# Reading a minibinder interface, swap by swap

A tryptophan sits in a surface loop of 2-amino-4-hydroxy-6-hydroxymethyldihydropteridine pyrophosphokinase, an enzyme of bacterial folate synthesis. That loop, a nearby helix and the C-terminal tail of a gammaproteobacterial version made up the target site for a 63-residue minibinder. Every structure here, and every gain, loss or tie, was computed rather than measured.

Target sequence: MRTEVYIALGSNLNSPPRQVQRAISSLARLPETKLIHTAPWYRSRAIGPGKQADYINTVVSIATALTPRQLLRELQAIENQQGRKRVVRWGPRSIDLDILLFGKRTIKSKILTIPHPHLTRRNFVIYPLADIAPDLVLPDTTSVQKLLANTCAEGIVRLKAGETLGSTG

Starting binder: MTLEEKVKEIKQEAWWETLQKVLEKHGLKDAGFLPEAALREYERLMDEWMDREVGAWLKEQAQ

Structure prediction before any mutation:
Amino acid sequence: MRTEVYIALGSNLNSPPRQVQRAISSLARLPETKLIHTAPWYRSRAIGPGKQADYINTVVSIATALTPRQLLRELQAIENQQGRKRVVRWGPRSIDLDILLFGKRTIKSKILTIPHPHLTRRNFVIYPLADIAPDLVLPDTTSVQKLLANTCAEGIVRLKAGETLGSTG
Amino acid sequence: MTLEEKVKEIKQEAWWETLQKVLEKHGLKDAGFLPEAALREYERLMDEWMDREVGAWLKEQAQ
């Protein structure tokens, strides 16, 4: 039996469009897995000390027969493959992959928390999630529409033709 | 600044504008999982941007 899973993607390194594209292709090739929906991409500002690069963020859905732990291992493998240029264990990665939701499950373990603990606080997750799953209800009964209504789009922009560089505030 | 650091800086400056050009050229209203032709054009334009900007920077370093 395959479960509908939502995955957030983010990249700010080494040509972010290429990195996001490659990661989505890799997800489509996972064992016992099919890619279902891909959301439009958003540009977001990174937060941190010094000059920070912007991100591309998006969300996809897959249908998978993998367990949550198996899926986590596969996502970590994709991240490692795309970030292989570093020998340092905690070095920067070119792509971040996060499990947002795994069907209707609630999981709290040492290695995995589902729903993702930051899902409801990240506009760069909520907006693309709402694009592909507008009617989705979280395990705690919160609807994606309610999350969207309570979330400001500050610092992100849906990546549309005609948007000028640096237009995100 | 190393060459590697400069390359990363230039890529971060270039990717947004390059993507915008590709979206317009290929008639795409939104970026998403790109068609192969659009992805190839994006990569070609990024290579051109990198060749130009890295070349200019290397000339400055030689002075």

The binder's first helix lay against the target's Pro16, Pro17 and tail. Its central loop made backbone hydrogen bonds to the tryptophan, Trp41, and to Leu159 and Ala161 in that tail. Its second helix faced the target's Ser15, Arg18 and Gln21. Each mutant was made from, and compared with, the best design so far, called the working design.

## 1. Q12N/L19E

Both swaps fell in the binder's first helix, where Gln12 had grazed the target around Asn14 and Ala53, and Leu19 had brushed its Pro17 and Leu159. This mutant was predicted to bind far more loosely and was dropped.

No reliable pose emerged. Putting a charged glutamate beside nonpolar residues may have been costly, but the effects of the swaps could not be separated.

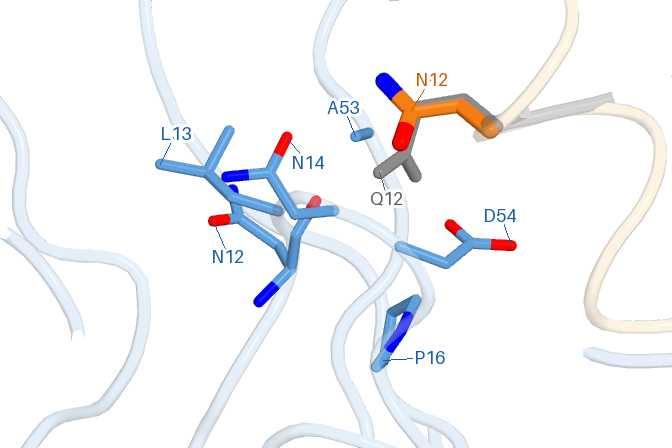
Q12N laid onto the earlier pose near target Asn14 and Ala53, with the old side chain gray, the new one orange and target residues blue. The close-ups each come from a single predicted structure, whose polar contacts are dashed; a bond that most other predictions lack is treated as absent in the text.

## 2. A31Y

Ala31, in the binder's loop, had both hydrogen-bonded through its backbone to the target's Trp41 and Leu159 and nestled against them. The A31Y mutation left predicted affinity about the same, and alanine stayed.

Tyrosine only skimmed those residues, and the first helix shifted its contacts: binder Trp15 left the target's prolines and hydrogen-bonded to its Asp54. Such adjustments may have offset what the loop gave up.

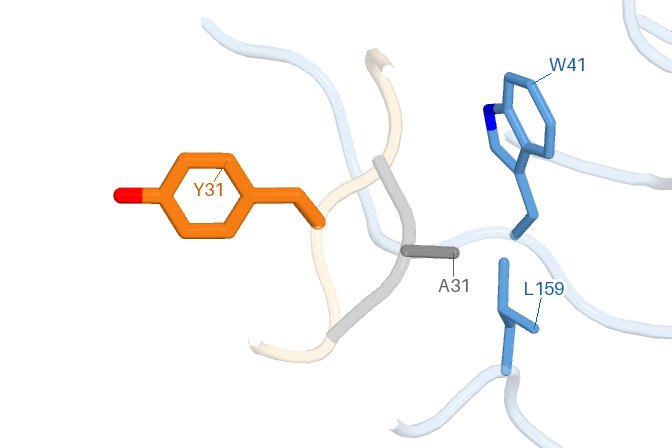
A31Y beside the target's Trp41 and Leu159.

## 3. E43L

Consider Glu43, on the binder's second helix, which had formed a salt bridge with the target's Arg18. Swapping it for leucine made little difference to modelled binding, so the working design stood.

Leucine rested against the same arginine. Arginine has a hydrocarbon stretch below its charged tip, so nonpolar contact plausibly stood in for the charge pair.

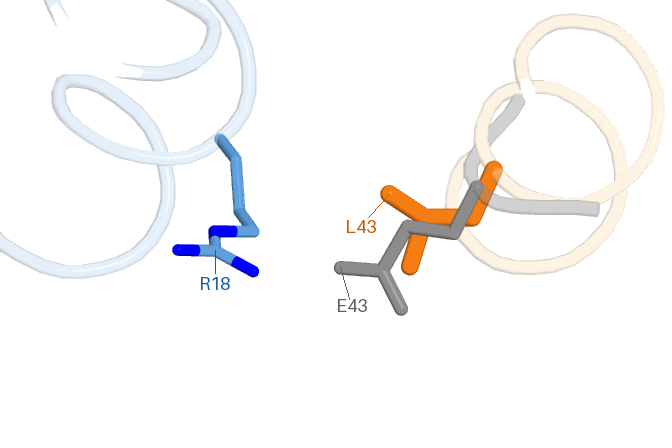
E43L beside the target's Arg18.

## 4. G32W

Gly32, in the binder's loop, had made only glancing contact with the target's Gln21, Ala39 and Trp41. As a result of G32W, computed affinity fell sharply, and glycine was retained.

The mutant could not be placed with confidence. Glycine fits tight spaces and allows unusual backbone angles, and a bulky tryptophan may have failed on either count.

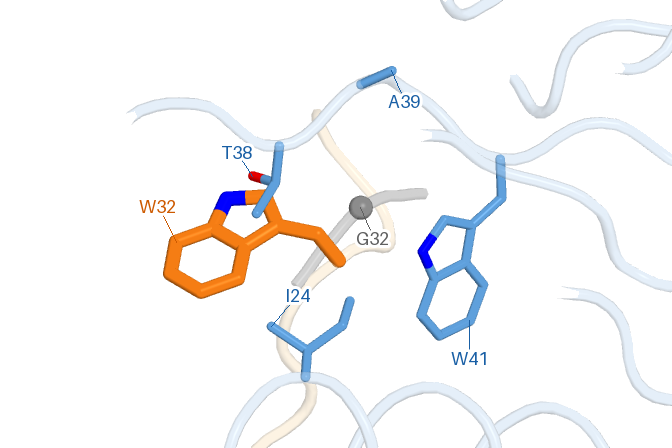
G32W among the target's Ile24, Thr38, Ala39 and Trp41.

## 5. E24L/L34S

The binder's Glu24, on the first helix, had no lasting target contact, while its loop residue Leu34 had held the target's Gln21 by packing and a backbone hydrogen bond. According to the model, the pair likely weakened binding greatly, and neither swap was kept.

There was no trustworthy pose to inspect. Serine would offer much less packing surface than leucine, though E24L could also have contributed.

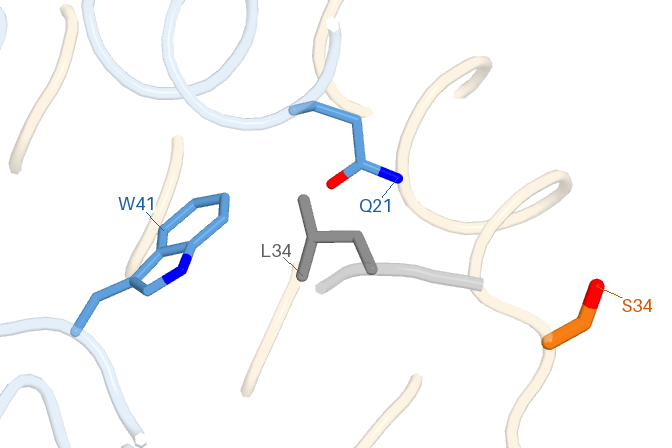
L34S laid onto the earlier pose, with the target's Gln21 and Trp41.

## 6. K11Y/E24H

On the binder's first helix, Lys11 had lightly touched the target's Asn14 and Ser15, and Glu24 had stayed clear of the interface. The mutant was predicted to bind much like the working design, which remained in place.

Tyrosine leaned on the target's Asn14, while histidine found no steady partner. An added contact did not guarantee a gain.

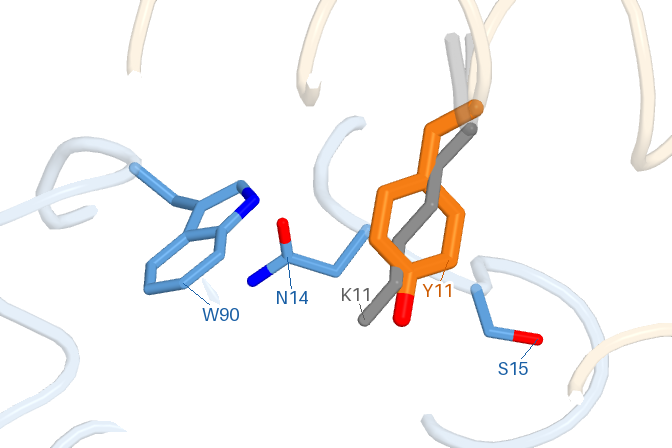
K11Y near the target's Asn14, Ser15 and Trp90.

## 7. M46Y

Met46, on the binder's second helix, had not engaged the target consistently. The M46Y mutation boosted predicted affinity, and this mutant became the working design.

Tyrosine settled against the target's Ser15, which already shared a hydrogen bond with the binder's Tyr42. A broad, rigid ring probably covered this edge of the site better than flexible methionine had.

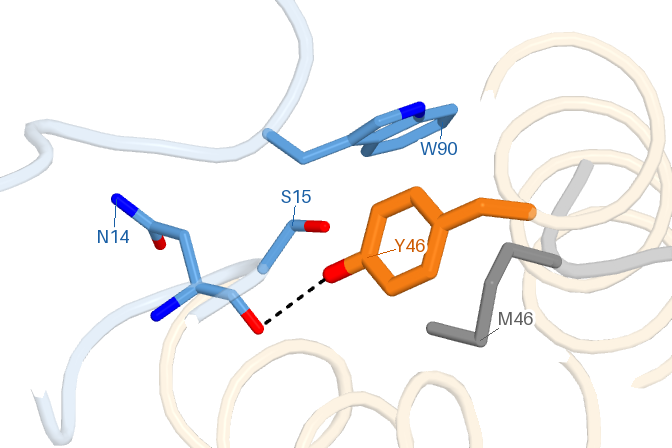
M46Y near the target's Asn14, Ser15 and Trp90.

## 8. F33T

Next came Phe33, in the binder's loop, whose ring had lain against the target's Gln21, Ile24 and Thr38. Threonine there hurt modelled binding and was not kept.

The smaller side chain only grazed those residues. Phenylalanine apparently filled a space between the target's helix and strand that short, polar threonine could not.

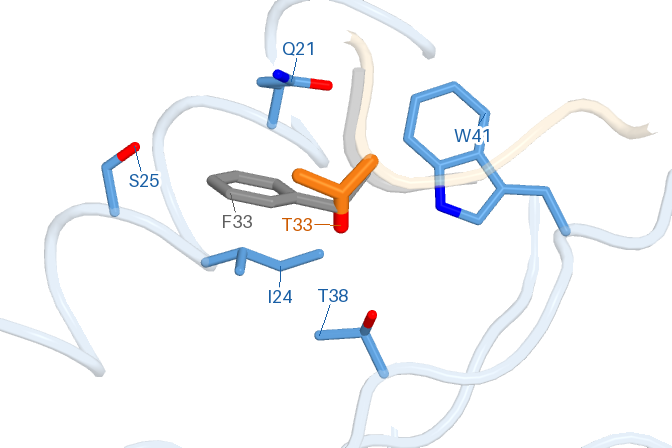
F33T with the target's Gln21, Ile24, Ser25, Thr38 and Trp41.

## 9. L39F

Leu39, on the binder's second helix, had rested on the target's Gln21. With L39F, computed affinity increased, and the swap joined M46Y in the working design.

Phenylalanine kept that contact and reached the target's Arg18 and Arg22, while binder Glu43 gained a salt bridge to the latter. Aromatic rings pack well against arginine, which likely outweighed a lost contact between binder Trp15 and target Arg43.

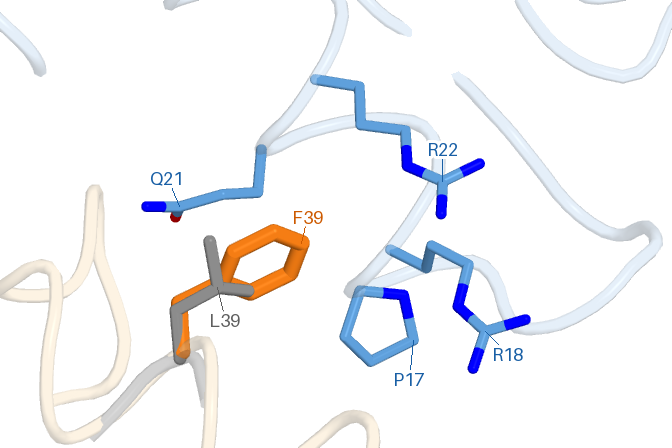
L39F with the target's Pro17, Arg18, Gln21 and Arg22.

## 10. L23M

Leu23, on the binder's first helix, had sat against Ala161 in the target's tail. By the model's account, L23M likely had little effect on binding, so leucine stayed.

Methionine touched the same alanine, and binder Gln12 picked up a hydrogen bond to target Asp54. A nonpolar chain of similar size seemed to do the same job.

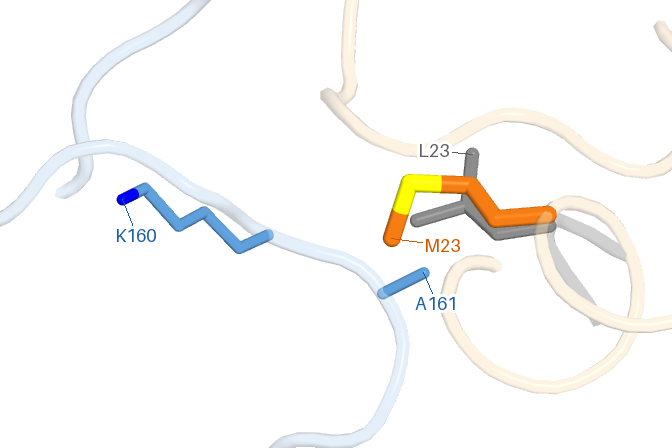
L23M beside the target's Lys160 and Ala161.

## 11. Y42I

Tyr42, on the binder's second helix, had hydrogen-bonded to the target's Ser15 and pressed against its Pro17 and Arg18. With isoleucine there, the binder was predicted to hold on far more loosely, and the swap was discarded.

Isoleucine made no stable target contact, and the binder's Trp16 and Leu34 lost some packing too. Tyrosine probably suited the spot because its ring could cover the proline while its hydroxyl offered a hydrogen bond.

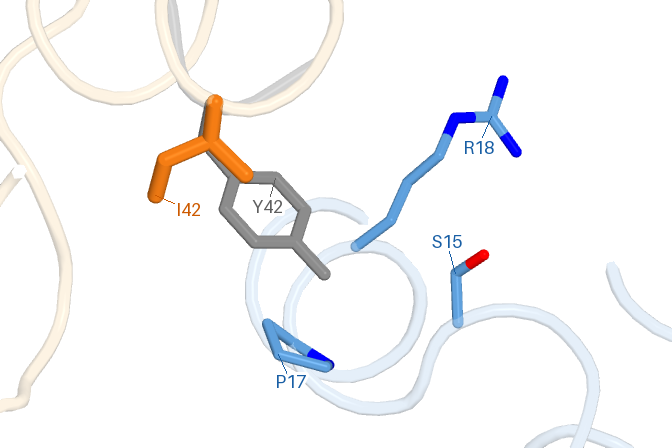
Y42I with the target's Ser15, Pro17 and Arg18.

## 12. W16I/L28W

Trp16, on the binder's first helix, had spread across the target's Arg43, Leu159, Glu163, Thr164 and Leu165. Leu28, in the binder's loop, had just reached the target's Ala161. The double mutation roughly preserved expected affinity and was not carried forward.

Isoleucine kept only the target's Arg43 and Leu165, and the new tryptophan stayed at the margin. Binder Gln20 also came to lie against that leucine, perhaps compensating.

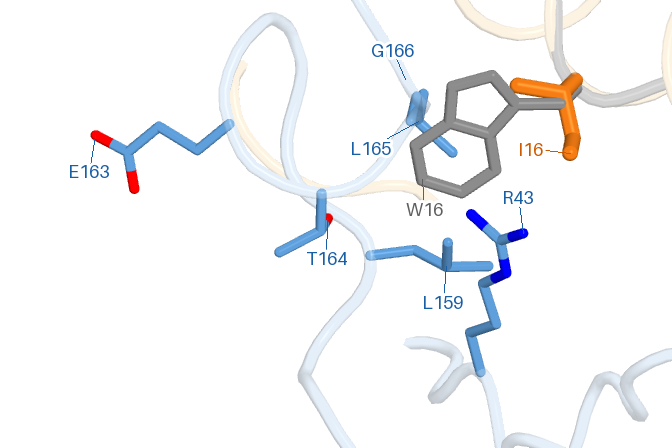
W16I with the target's Arg43, Leu159 and Glu163 through Gly166.

## 13. A31G

Back in the binder's loop, Ala31 still packed against the target's Trp41 and Leu159 and bonded to their backbones. Trimming it to glycine hurt predicted binding, so alanine remained.

The hydrogen bonds survived, but the packing vanished, and binder Trp16 lost much of its hold on the target's tail. Since tyrosine had been tolerated here with little packing, glycine's extra flexibility may be the better explanation.

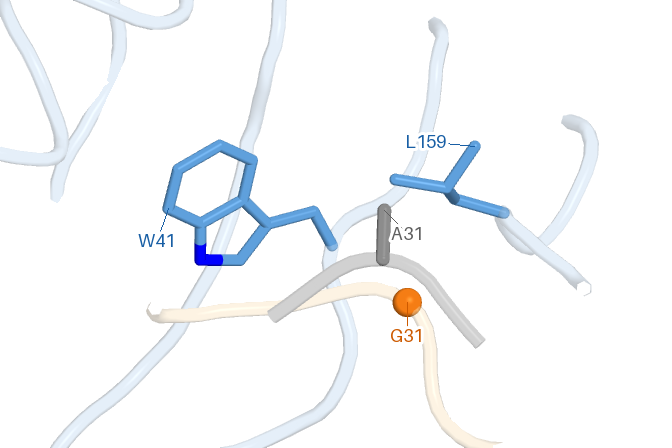
A31G beside the target's Trp41 and Leu159.

## 14. E43F

By now the binder's Glu43 formed salt bridges with the target's Arg18 and Arg22. As a result of E43F, modelled affinity dropped steeply, and the working design stood.

Phenylalanine lay against the target's Arg18, but the salt bridges were gone, as was the one from binder Asp47 to that arginine. Lost charge alone was a doubtful explanation, because leucine had been tolerated here in the starting design.

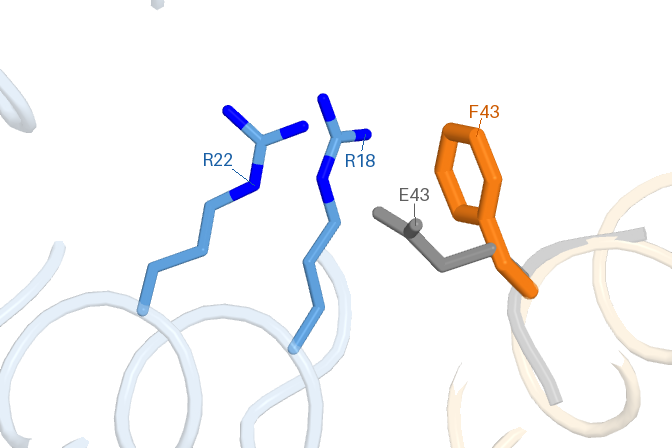
E43F beside the target's Arg18 and Arg22.

## 15. L23Y

The binder's Leu23 still rested on the target's Ala161. The model suggested that L23Y likely diminished binding, and it was set aside.

Tyrosine reached the target's Lys160 as well, but binder Ala31 lost its packing against target Trp41. Where leucine and methionine both fitted, a stiff ring may have nudged the neighboring loop.

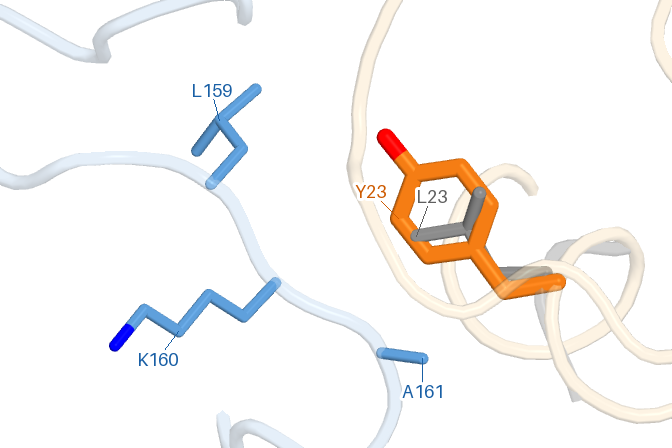
L23Y with the target's Leu159, Lys160 and Ala161.

## 16. E43L

This swap returned on the current working design, where binder Glu43 paired with the target's Arg18 and Arg22. The mutant was predicted to bind about as tightly, and glutamate stayed.

Leucine touched the target's Arg18 and gave up the same salt bridges as phenylalanine had, including that of binder Asp47. The contacts therefore did not explain the gap between those mutants, though the ring's bulk or shape might.

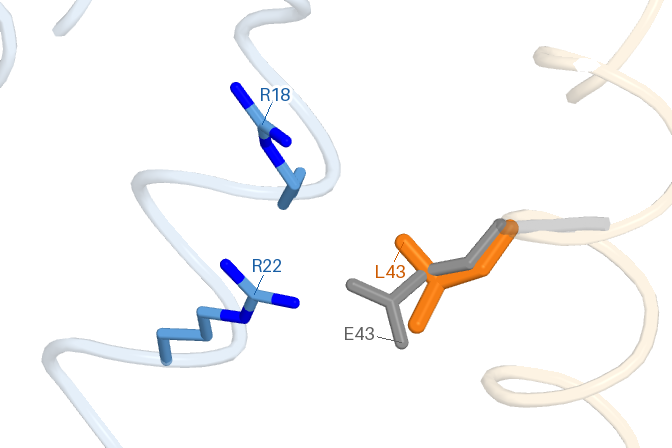
E43L beside the target's Arg18 and Arg22.

## 17. W16F/D30E

The binder's Trp16 had covered the target's Arg43 and tail. Its loop residue Asp30, salt-bridged to the target's Arg158 at the start, now only brushed Arg158 through Lys160. The W16F/D30E mutation raised predicted affinity, and both swaps entered the working design.

Phenylalanine kept all of tryptophan's partners. Glutamate formed a salt bridge with the target's Arg158 and lay along its Pro40 and Lys160, while binder Glu13 and Trp15 gained contacts with target Leu165 and Arg43, respectively. Glutamate's longer reach was a plausible contributor, but neither swap was tested alone.

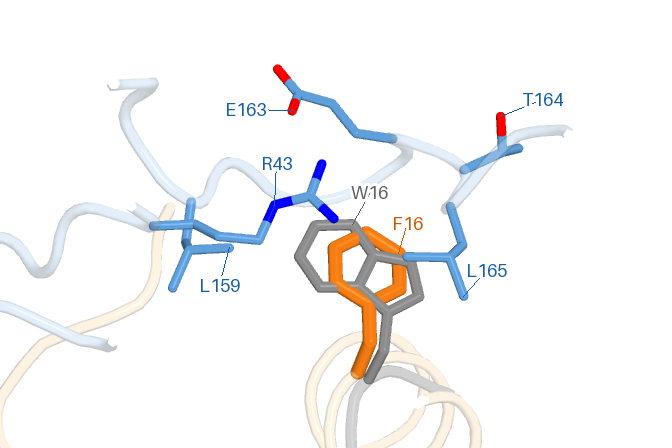
W16F with the target's Arg43, Leu159, Glu163, Thor164 and Leu165.

## What this target wants from a binder

The best design overall carried W16F/D30E/L39F/M46Y. It had a confidently modelled interface and was predicted to bind far better than the start.

Final binder: MTLEEKVKEIKQEAWFETLQKVLEKHGLKEAGFLPEAAFREYERLYDEWMDREVGAWLKEQAQ

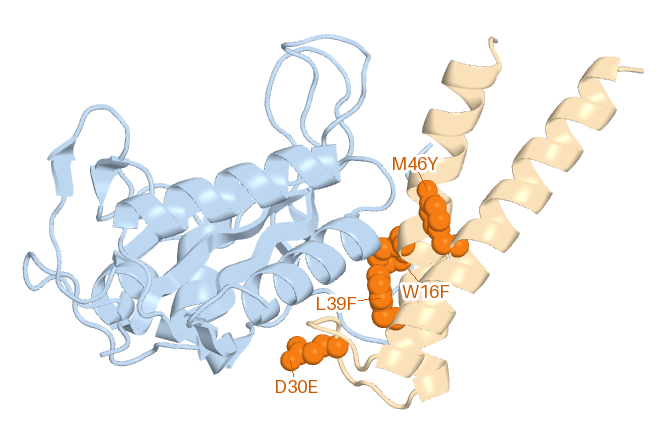
The final complex, with the target pale blue, the binder pale orange and side chains that differ from the start as orange spheres.

On the binder's second helix, the predictions favored an aromatic face: Phe39 against the target's Arg18, Gln21 and Arg22, Tyr42 on its Pro17 and Ser15, and Tyr46 beside that serine. Binder position 43 was the exception, accepting glutamate or leucine but not phenylalanine.

In the binder's loop, they favored glycine at 32 and a large nonpolar ring at 33, with alanine or tyrosine preferred to glycine at 31. On the first helix, they favored a medium, flexible nonpolar chain at 23. Phenylalanine at 16, against the target's tail, and glutamate at 30, reaching its Arg158, were supported only as a pair.

The predictions argued against shrinking the binder's Phe33 or Tyr42, and against putting rings at 23, 32 or 43. They also cautioned against polar replacements for its Leu19 and Leu34, although that evidence came only from double mutants.